# Minibinder edits at a loop and strand site on a DUF2591 protein

A loop leucine is the landmark of this site on the target, a DUF2591 domain-containing protein from Cupriavidus. The structures are models, and all effects on binding are computed estimates that no experiment has tested.

Target sequence: MKVSEIDGPLLDYWAAKAEWGDAKIVDGDVLGGAGSDWVGRPFSPTTLWAQAGPLIEKERIKLLPPEADRLVWLAEVGQAQGLDASPLVAAMRAFVAAKFGEEVPAE

Starting minibinder, 69 residues: QRISDEEIEIIFRALSRANEARAQQIVAKLKRVSGLSNEELKSAFREHAERHGGRFAEGFERFVRLLRQ

Predicted structure:
Amino acid sequence: MKVSEIDGPLLDYWAAKAEWGDAKIVDGDVLGGAGSDWVGRPFSPTTLWAQAGPLIEKERIKLLPPEADRLVWLAEVGQAQGLDASPLVAAMRAFVAAKFGEEVPAE
Amino acid sequence: QRISDEEIEIIFRALSRANEARAQQIVAKLKRVSGLSNEELKSAFREHAERHGGRFAEGFERFVRLLRQ
Repeated sequence: MKVSEIDGPLLDYWAAKAEWGDAKIVDGDVLGGAGSDWVGRPFSPTTLWAQAGPLIEKERIKLLPPEADRLVWLAEVGQAQGLDASPLVAAMRAFVAAKFGEEVPAE
Repeated sequence: QRISDEEIEIIFRALSRANEARAQQIVAKLKRVSGLSNEELKSAFREHAERHGGRFAEGFERFVRLLRQ
């Protein structure tokens, strides 16, 4: 699967794997990893700023807003990039790509 | 000035994930940032949807509705 094309709970799952090395899906919800503020609770950094913000800070995810020459958000983590209409989706794509590269297993 | 095929596809996919309020925000931001007219945006998104064999047909109908107001 191309990281540039995943979204929703699947992207949340890979963000959890990137952050904690493991991830669980229970009844369609990705769960927070052991030792986190969200352990055993739904984890959706692609939609929740409160969950994404600490990751953005810790991983130093660069966020560039849309402009006339690029009409979507751009996020960068090292050499890895993520694009989306949502800044959080862009950020999580960049984070996952930085950890695992441009493609991830289909699980 | 112009919107790329990659950007159009990203926006179509984001619209498909979005509830109506979020979809309106996506389109409003696109209009403001691009500086393109409603007709220019409609033409670009229509051309992209036609190249993809109806894959984005429902997304395009929603996009046109959101462009109106």

That leucine, target Leu71, meets binder Ile3, Glu7, Leu30 and Ser34. Binder Ile10 lies against target Val72, Leu83 and Asp84, while binder Arg17 pairs with target Asp7 and Asp84. Each mutant is built from the best design so far, and all edits are in the binder.

## Arg2Ala, Glu6Arg, Arg22His

Arg2 grazes target Leu71, Glu6 in the first helix grazes target Leu83, and Arg22 in the second hydrogen-bonds to the backbone of target Ala85. With these edits, the binder likely ranks alongside the starting design, which is retained. Arg6 rests on target Leu83, while His22 makes no lasting contact. The lost hydrogen bond may be dispensable or offset.

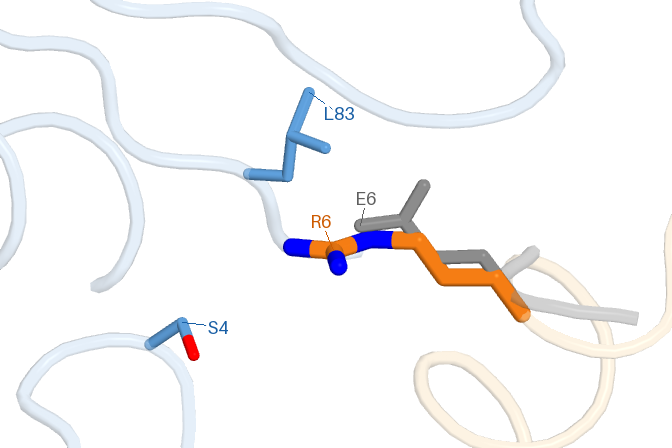
Glu6Arg near target Ser4 and Leu83, with the old side chain gray, the new one orange and target residues blue. These views use one predicted model apiece and draw its polar contacts as dashes; only those that persist from model to model count as bonds in the text.

## Glu6Pro, Ala14Glu, Arg22Met

Ala14, in the first helix, brushes target Asp84 and Ala85; Glu6 skims Leu83, and Arg22 bonds to Ala85. The result is likely a far poorer binder. Glu14 meets target Ala85, but Pro6 and Met22 have no stable partners. Proline may distort the helix, and glutamate may be unwelcome near the acidic target Asp84.

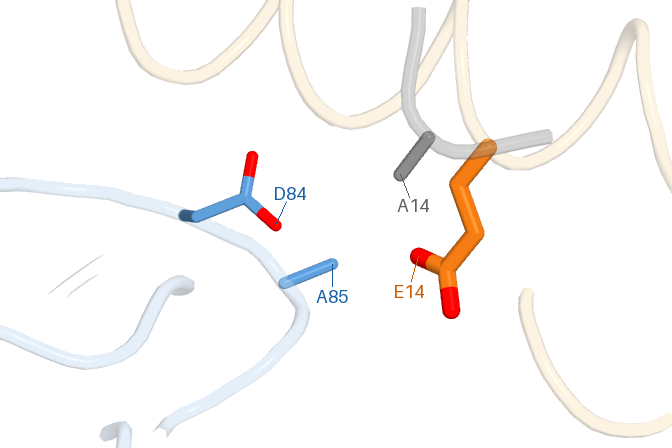
Ala14Glu beside target Asp84 and Ala85.

## Ile10Val, Arg22Met, Val33Leu

Ile10 covers target Val72, Leu83 and Asp84, Arg22 bonds to Ala85, and Val33 in the second helix meets Pro66 and Glu67. This mutant is predicted to grip the target less well. Val10 keeps the same partners, Met22 loses the bond, and Leu33 holds only target Pro66. The smaller valine may fill its patch less completely.

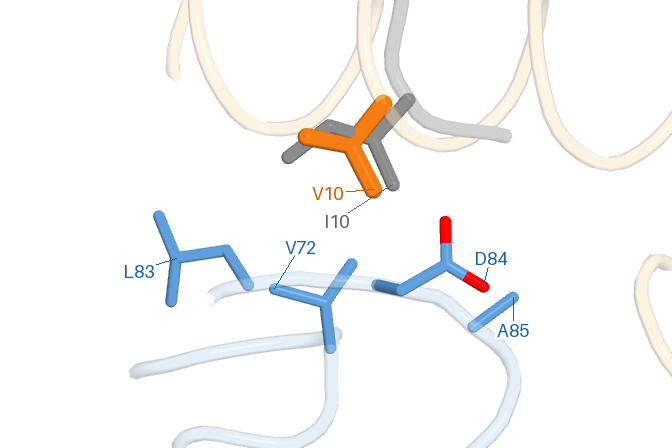
Ile10Val against target Val72, Leu83, Asp84 and Ala85.

## Ile3Phe, Arg17Trp, Val33Glu

Ile3, in the N-terminal loop, touches target Leu71; Arg17 pairs with Asp7 and Asp84, and Val33 meets Pro66 and Glu67. The binder now likely ranks far below the best design so far, and no reliable binding mode emerges. Tryptophan cannot form salt bridges, which plausibly contributes.

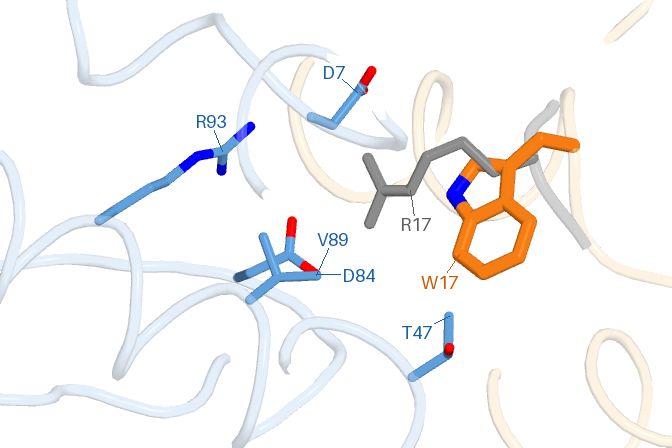
Arg17Trp, overlaid on the earlier design's pose, near target Asp7, Asp84, Val89 and Arg93.

## Ile10Tyr, Arg13Thr, Arg17Pro

Along the first helix, Ile10 covers the patch around target Val72, Arg13 grazes Glu5, and Arg17 bridges the aspartates. These edits likely make a much poorer binder, whose placement is uncertain. Tyrosine may crowd the patch, while proline removes a positive charge and could bend the helix.

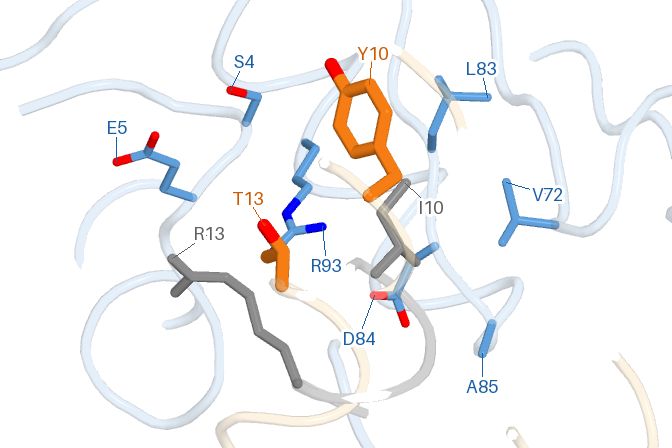
Ile10Tyr and Arg13Thr near target Glu5, Val72, Leu83 and Asp84.

## Val33Leu, His52Gln, Arg62Phe

Val33 contacts target Pro66 and Glu67, whereas His52 and Arg62, in the third and fourth helices, lie off the interface. This mutant is predicted to grip better and becomes the best design so far, carrying all three edits forward. Leu33 keeps both partners, and Gln52 and Phe62 gain none. Leucine favors helices more than valine does, but it also appeared in a weaker mutant, so the cause remains open.

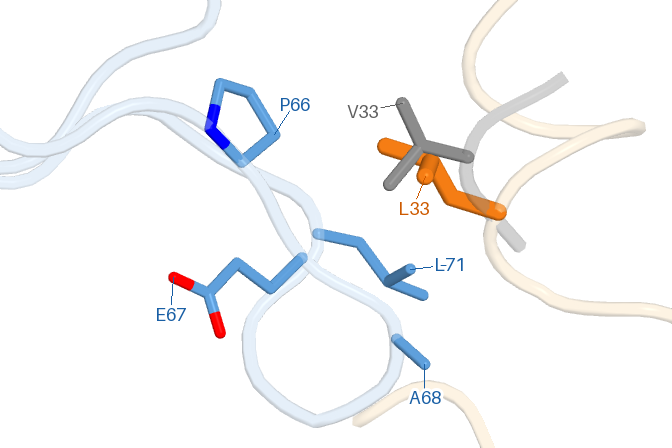
Val33Leu beside target Pro66, Glu67, Ala68 and Leu71.

## Glu7Asp, Lys31Arg, Arg68Asn

Glu7, in the first helix, lies against target Leu71 and hydrogen-bonds to its backbone; Lys31 and Arg68 have no steady partners. With these edits, the binder likely ranks far below the best design so far. The new aspartate preserves both interactions and adds target Arg70, while the other positions stay unengaged. The contacts do not explain the drop.

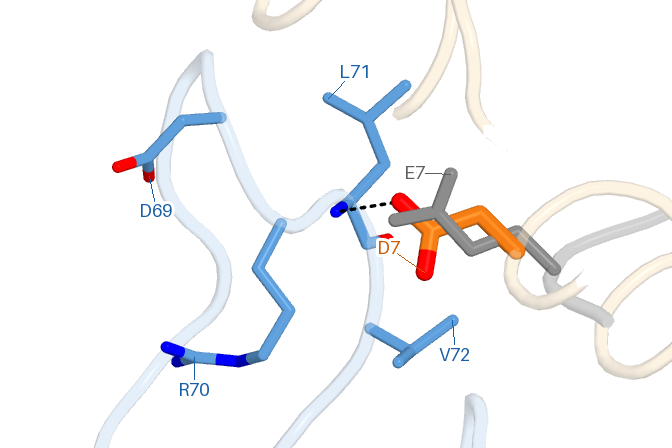
Glu7Asp beside target Asp69, Arg70, Leu71 and Val72.

## Arg2Lys, Ile3Met, Leu30Ile

Arg2 grazes target Leu71, which Ile3 and the second helix's Leu30 press against. The outcome is likely a much poorer binder. Met3 maintains contact, but Lys2 loses it, Ile30 only brushes the leucine, and binder Glu7 no longer nestles against it. Side-chain shape may matter here as well as hydrophobicity.

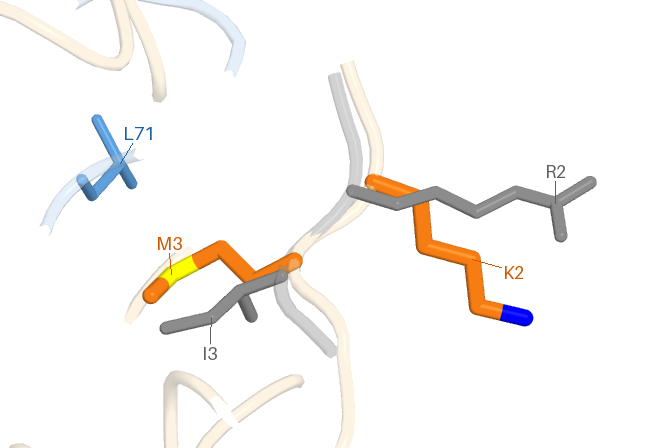
Ile3Met and Arg2Lys near target Leu71.

## Gln1Thr, Arg13Val, Ile26Leu

Gln1 skims target Ala68, Arg13 now hydrogen-bonds to the backbone of Glu5, and Ile26 in the second helix rests on Ala85. The modeled grip is weaker. Thr1 makes no lasting contact, Val13 only grazes target Asp7, and Leu26 only grazes Ala85. Binder Arg17 also loses its bridge to target Asp84, so reduced polar anchoring may contribute.

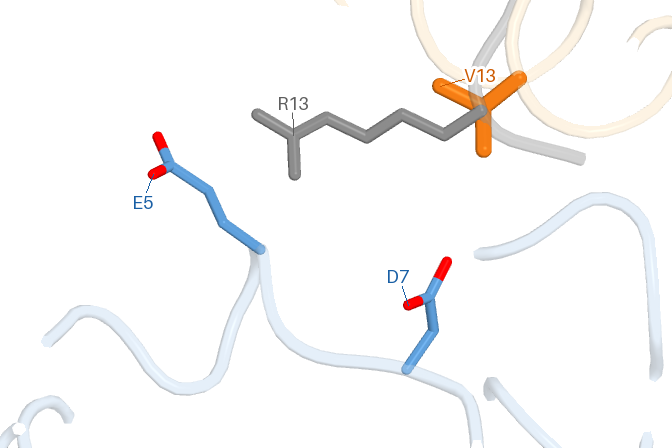
Arg13Val near target Glu5 and Asp7.

## Glu7Asp, Ile11Val, Arg22Pro

Glu7 bonds to target Leu71, its helix neighbor Ile11 now just brushes Val72, and Arg22 bonds to Ala85. This binder likely ranks far below the best design so far and has no dependable modeled position. Proline may disturb the second helix, though its effect is not isolated.

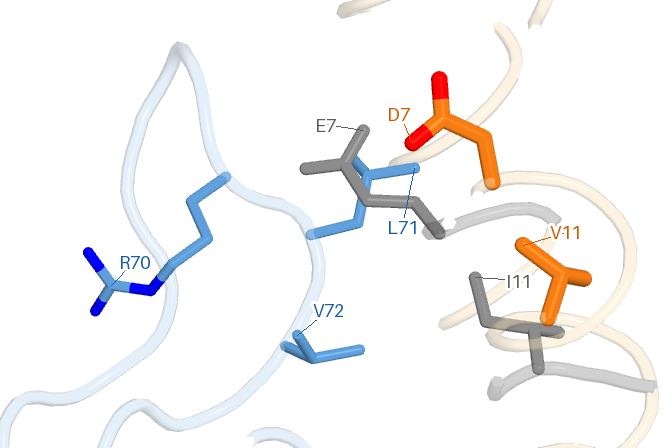
Glu7Asp and Ile11Val near target Arg70, Leu71 and Val72.

## Ile3Val, Glu7Tyr, Leu30Asn

All three original residues contact target Leu71. Their replacement likely yields a far poorer binder, and the model settles on no clear arrangement. A smaller residue, a bulky ring and a polar amide together probably disrupt the cradle around the leucine.

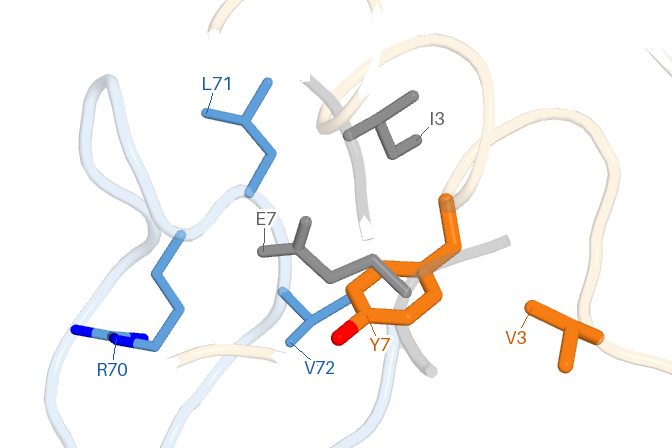
Glu7Tyr and Ile3Val near target Arg70, Leu71 and Val72.

## Glu6Arg, Lys29Thr, Arg68Asn

Glu6 grazes target Leu83, Lys29 in the second helix skims Pro66 and Trp73, and Arg68 is off the interface. The predicted grip improves, and this mutant, with all three edits, becomes the best design so far. Arg6 settles against target Leu83 and Thr29 against Pro66, while Asn68 remains unengaged. Closer packing may help, although Glu6Arg brought no net gain in different company.

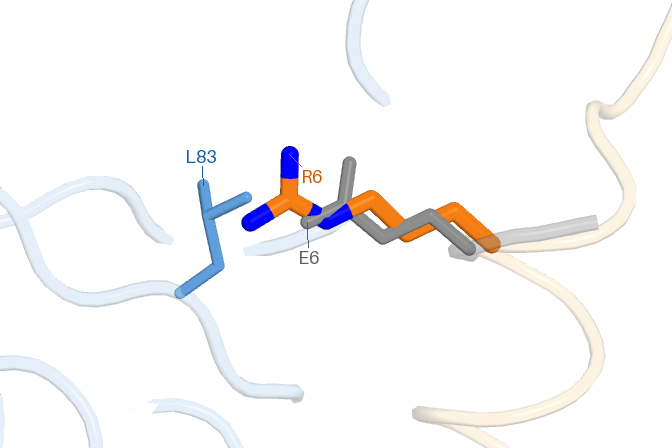
Glu6Arg beside target Leu83.

## Arg2Trp, Ile3Val, Leu33Glu

Arg2 brushes target Leu71, Ile3 lies against it, and Leu33 meets Pro66 and Glu67. With these edits, the binder likely ranks below the best design so far. All three positions keep their partners. Glu33, however, puts a negative charge beside target Glu67, and Val3 offers less nonpolar surface; either could be costly.

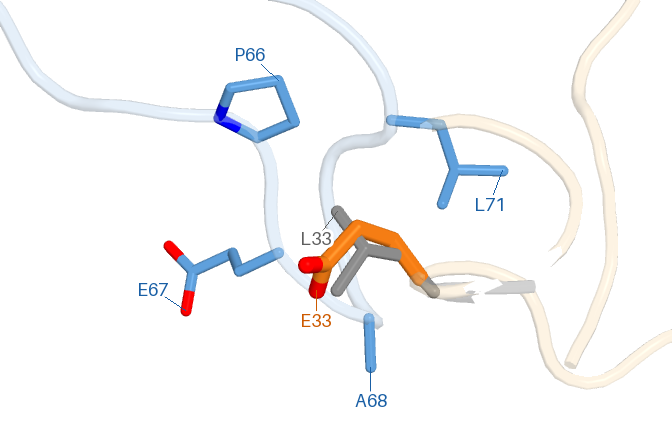
Leu33Glu beside target Pro66, Glu67, Ala68 and Leu71.

## Glu7Asp, Leu41Ile, His48Tyr

Glu7 holds the backbone of target Leu71, while Leu41 and His48 in the third helix have no steady partners. The mutant is likely on par with the best design so far, which stays in place. The aspartate keeps the hydrogen bond and touches target Arg70, Leu71 and Val72; the other edits add no contacts. Aspartate can evidently serve here, so the earlier losses with it may reflect accompanying edits or the background.

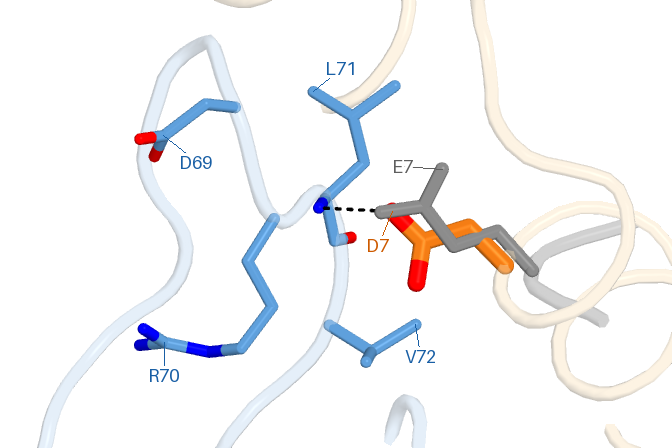
Glu7Asp beside target Asp69, Arg70, Leu71 and Val72.

## Gln1Asn, Arg6Glu, Glu58Asp

Arg6 rests on target Leu83, while Gln1 and the fourth helix's Glu58 lack stable partners. The predicted grip is about the same, and the edits are not kept. Glu6 returns to grazing target Leu83, and the others remain unengaged. Arginine at position 6 thus seems optional.

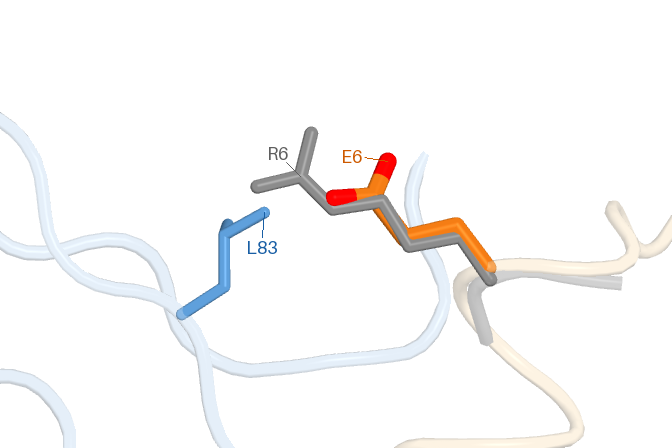
Arg6Glu beside target Leu83.

## Ile11Leu, Arg13Glu, Arg17Glu

Ile11 brushes target Val72. Arg13 bonds to target Glu5 and now pairs with Asp7, while Arg17 bridges Asp7 and Asp84; both sit near Arg93. The binder likely ranks far below the best design so far. Leu11 gains contact with target Val72, but Glu13 disengages and Glu17 faces the like charge of target Asp7. Exchanging salt bridges for repulsion probably outweighs the added packing.

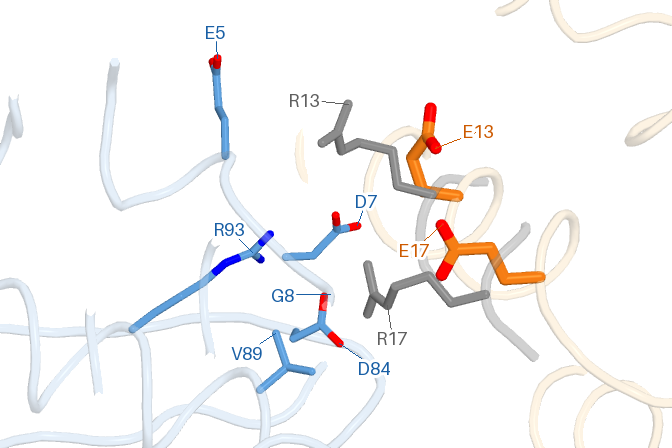
Arg17Glu and Arg13Glu near target Glu5, Asp7, Asp84 and Arg93.

## Glu7Ala, Ile10Gln, Arg17Lys

In the first helix, Glu7 bonds to target Leu71, Ile10 covers Val72, Leu83 and Asp84, and Arg17 bridges the aspartates. This is likely a much poorer binder, with no trustworthy placement. Alanine cannot make the side-chain hydrogen bond and glutamine puts a polar group on a largely nonpolar patch, so several anchors may weaken together.

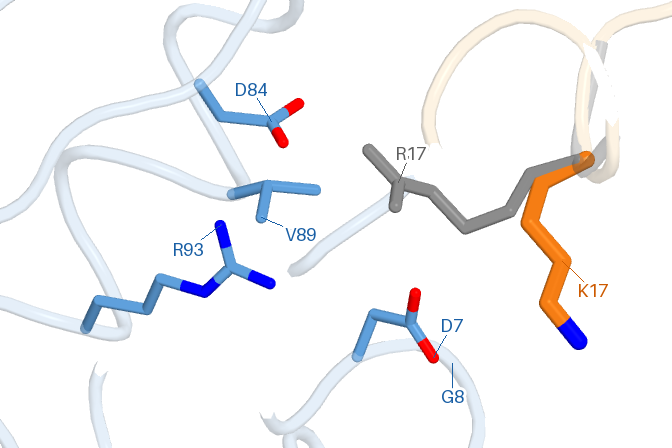
Arg17Lys, overlaid on the earlier design's pose, near target Asp7, Asp84, Val89 and Arg93.

## Arg17Lys, Arg22Glu, Ser34Asp

Arg17 pairs with target Asp7 and Asp84, Arg22 bonds to Ala85, and Ser34 in the second helix touches Leu71. The modeled grip is far weaker. Lys17 bridges only to target Asp7, Glu22 disengages, and Asp34 leaves Leu71 to graze Ala68. Lysine may lack the breadth of arginine's guanidinium group needed to span both aspartates, and the added acids may suit this acidic surface poorly.

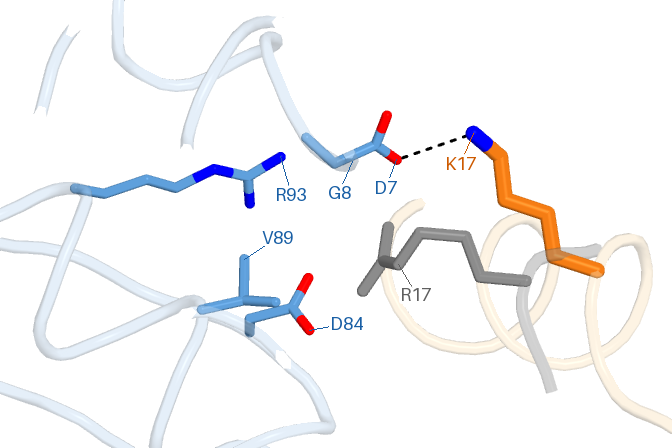
Arg17Lys near target Asp7, Asp84, Val89 and Arg93.

## What the target wants from a binder

The best design overall carries Glu6Arg, Lys29Thr, Val33Leu, His52Gln, Arg62Phe and Arg68Asn. It is predicted to bind better than the start, with a confidently modeled interface.

Final sequence: QRISDREIEIIFRALSRANEARAQQIVATLKRLSGLSNEELKSAFREHAERQGGRFAEGFEFFVRLLNQ

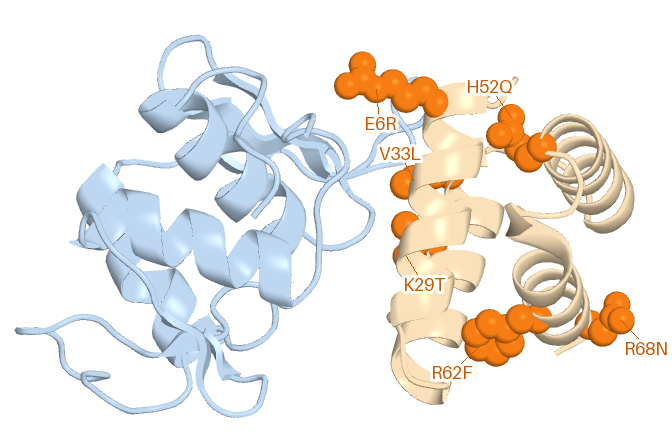
The final complex, with the target pale blue, the binder pale orange and side chains that differ from the start as orange spheres.

Because edits came in groups, individual preferences are inferences. The predictions favor a close-fitting cradle for target Leu71, made of binder Ile3, Leu30 and a small Ser34, with an acidic residue at position 7 bonding to the target backbone. They favor isoleucine at binder position 10 over target Val72 and Leu83, and at position 26 against Ala85. Binder Thr29 and Leu33 suit the edge at target Pro66.

At the acidic patch around target Asp7 and Asp84, the predictions favor binder Arg13 and especially Arg17, despite the nearby target Arg93. Every mutant replacing Arg17, even with lysine, is predicted to bind far worse. Binder position 6 appears tolerant of either charge, and the hydrogen bond from Arg22 seems less essential. The models argue against helix prolines, bulky or polar replacements for the nonpolar anchors, and new acids facing the target's own.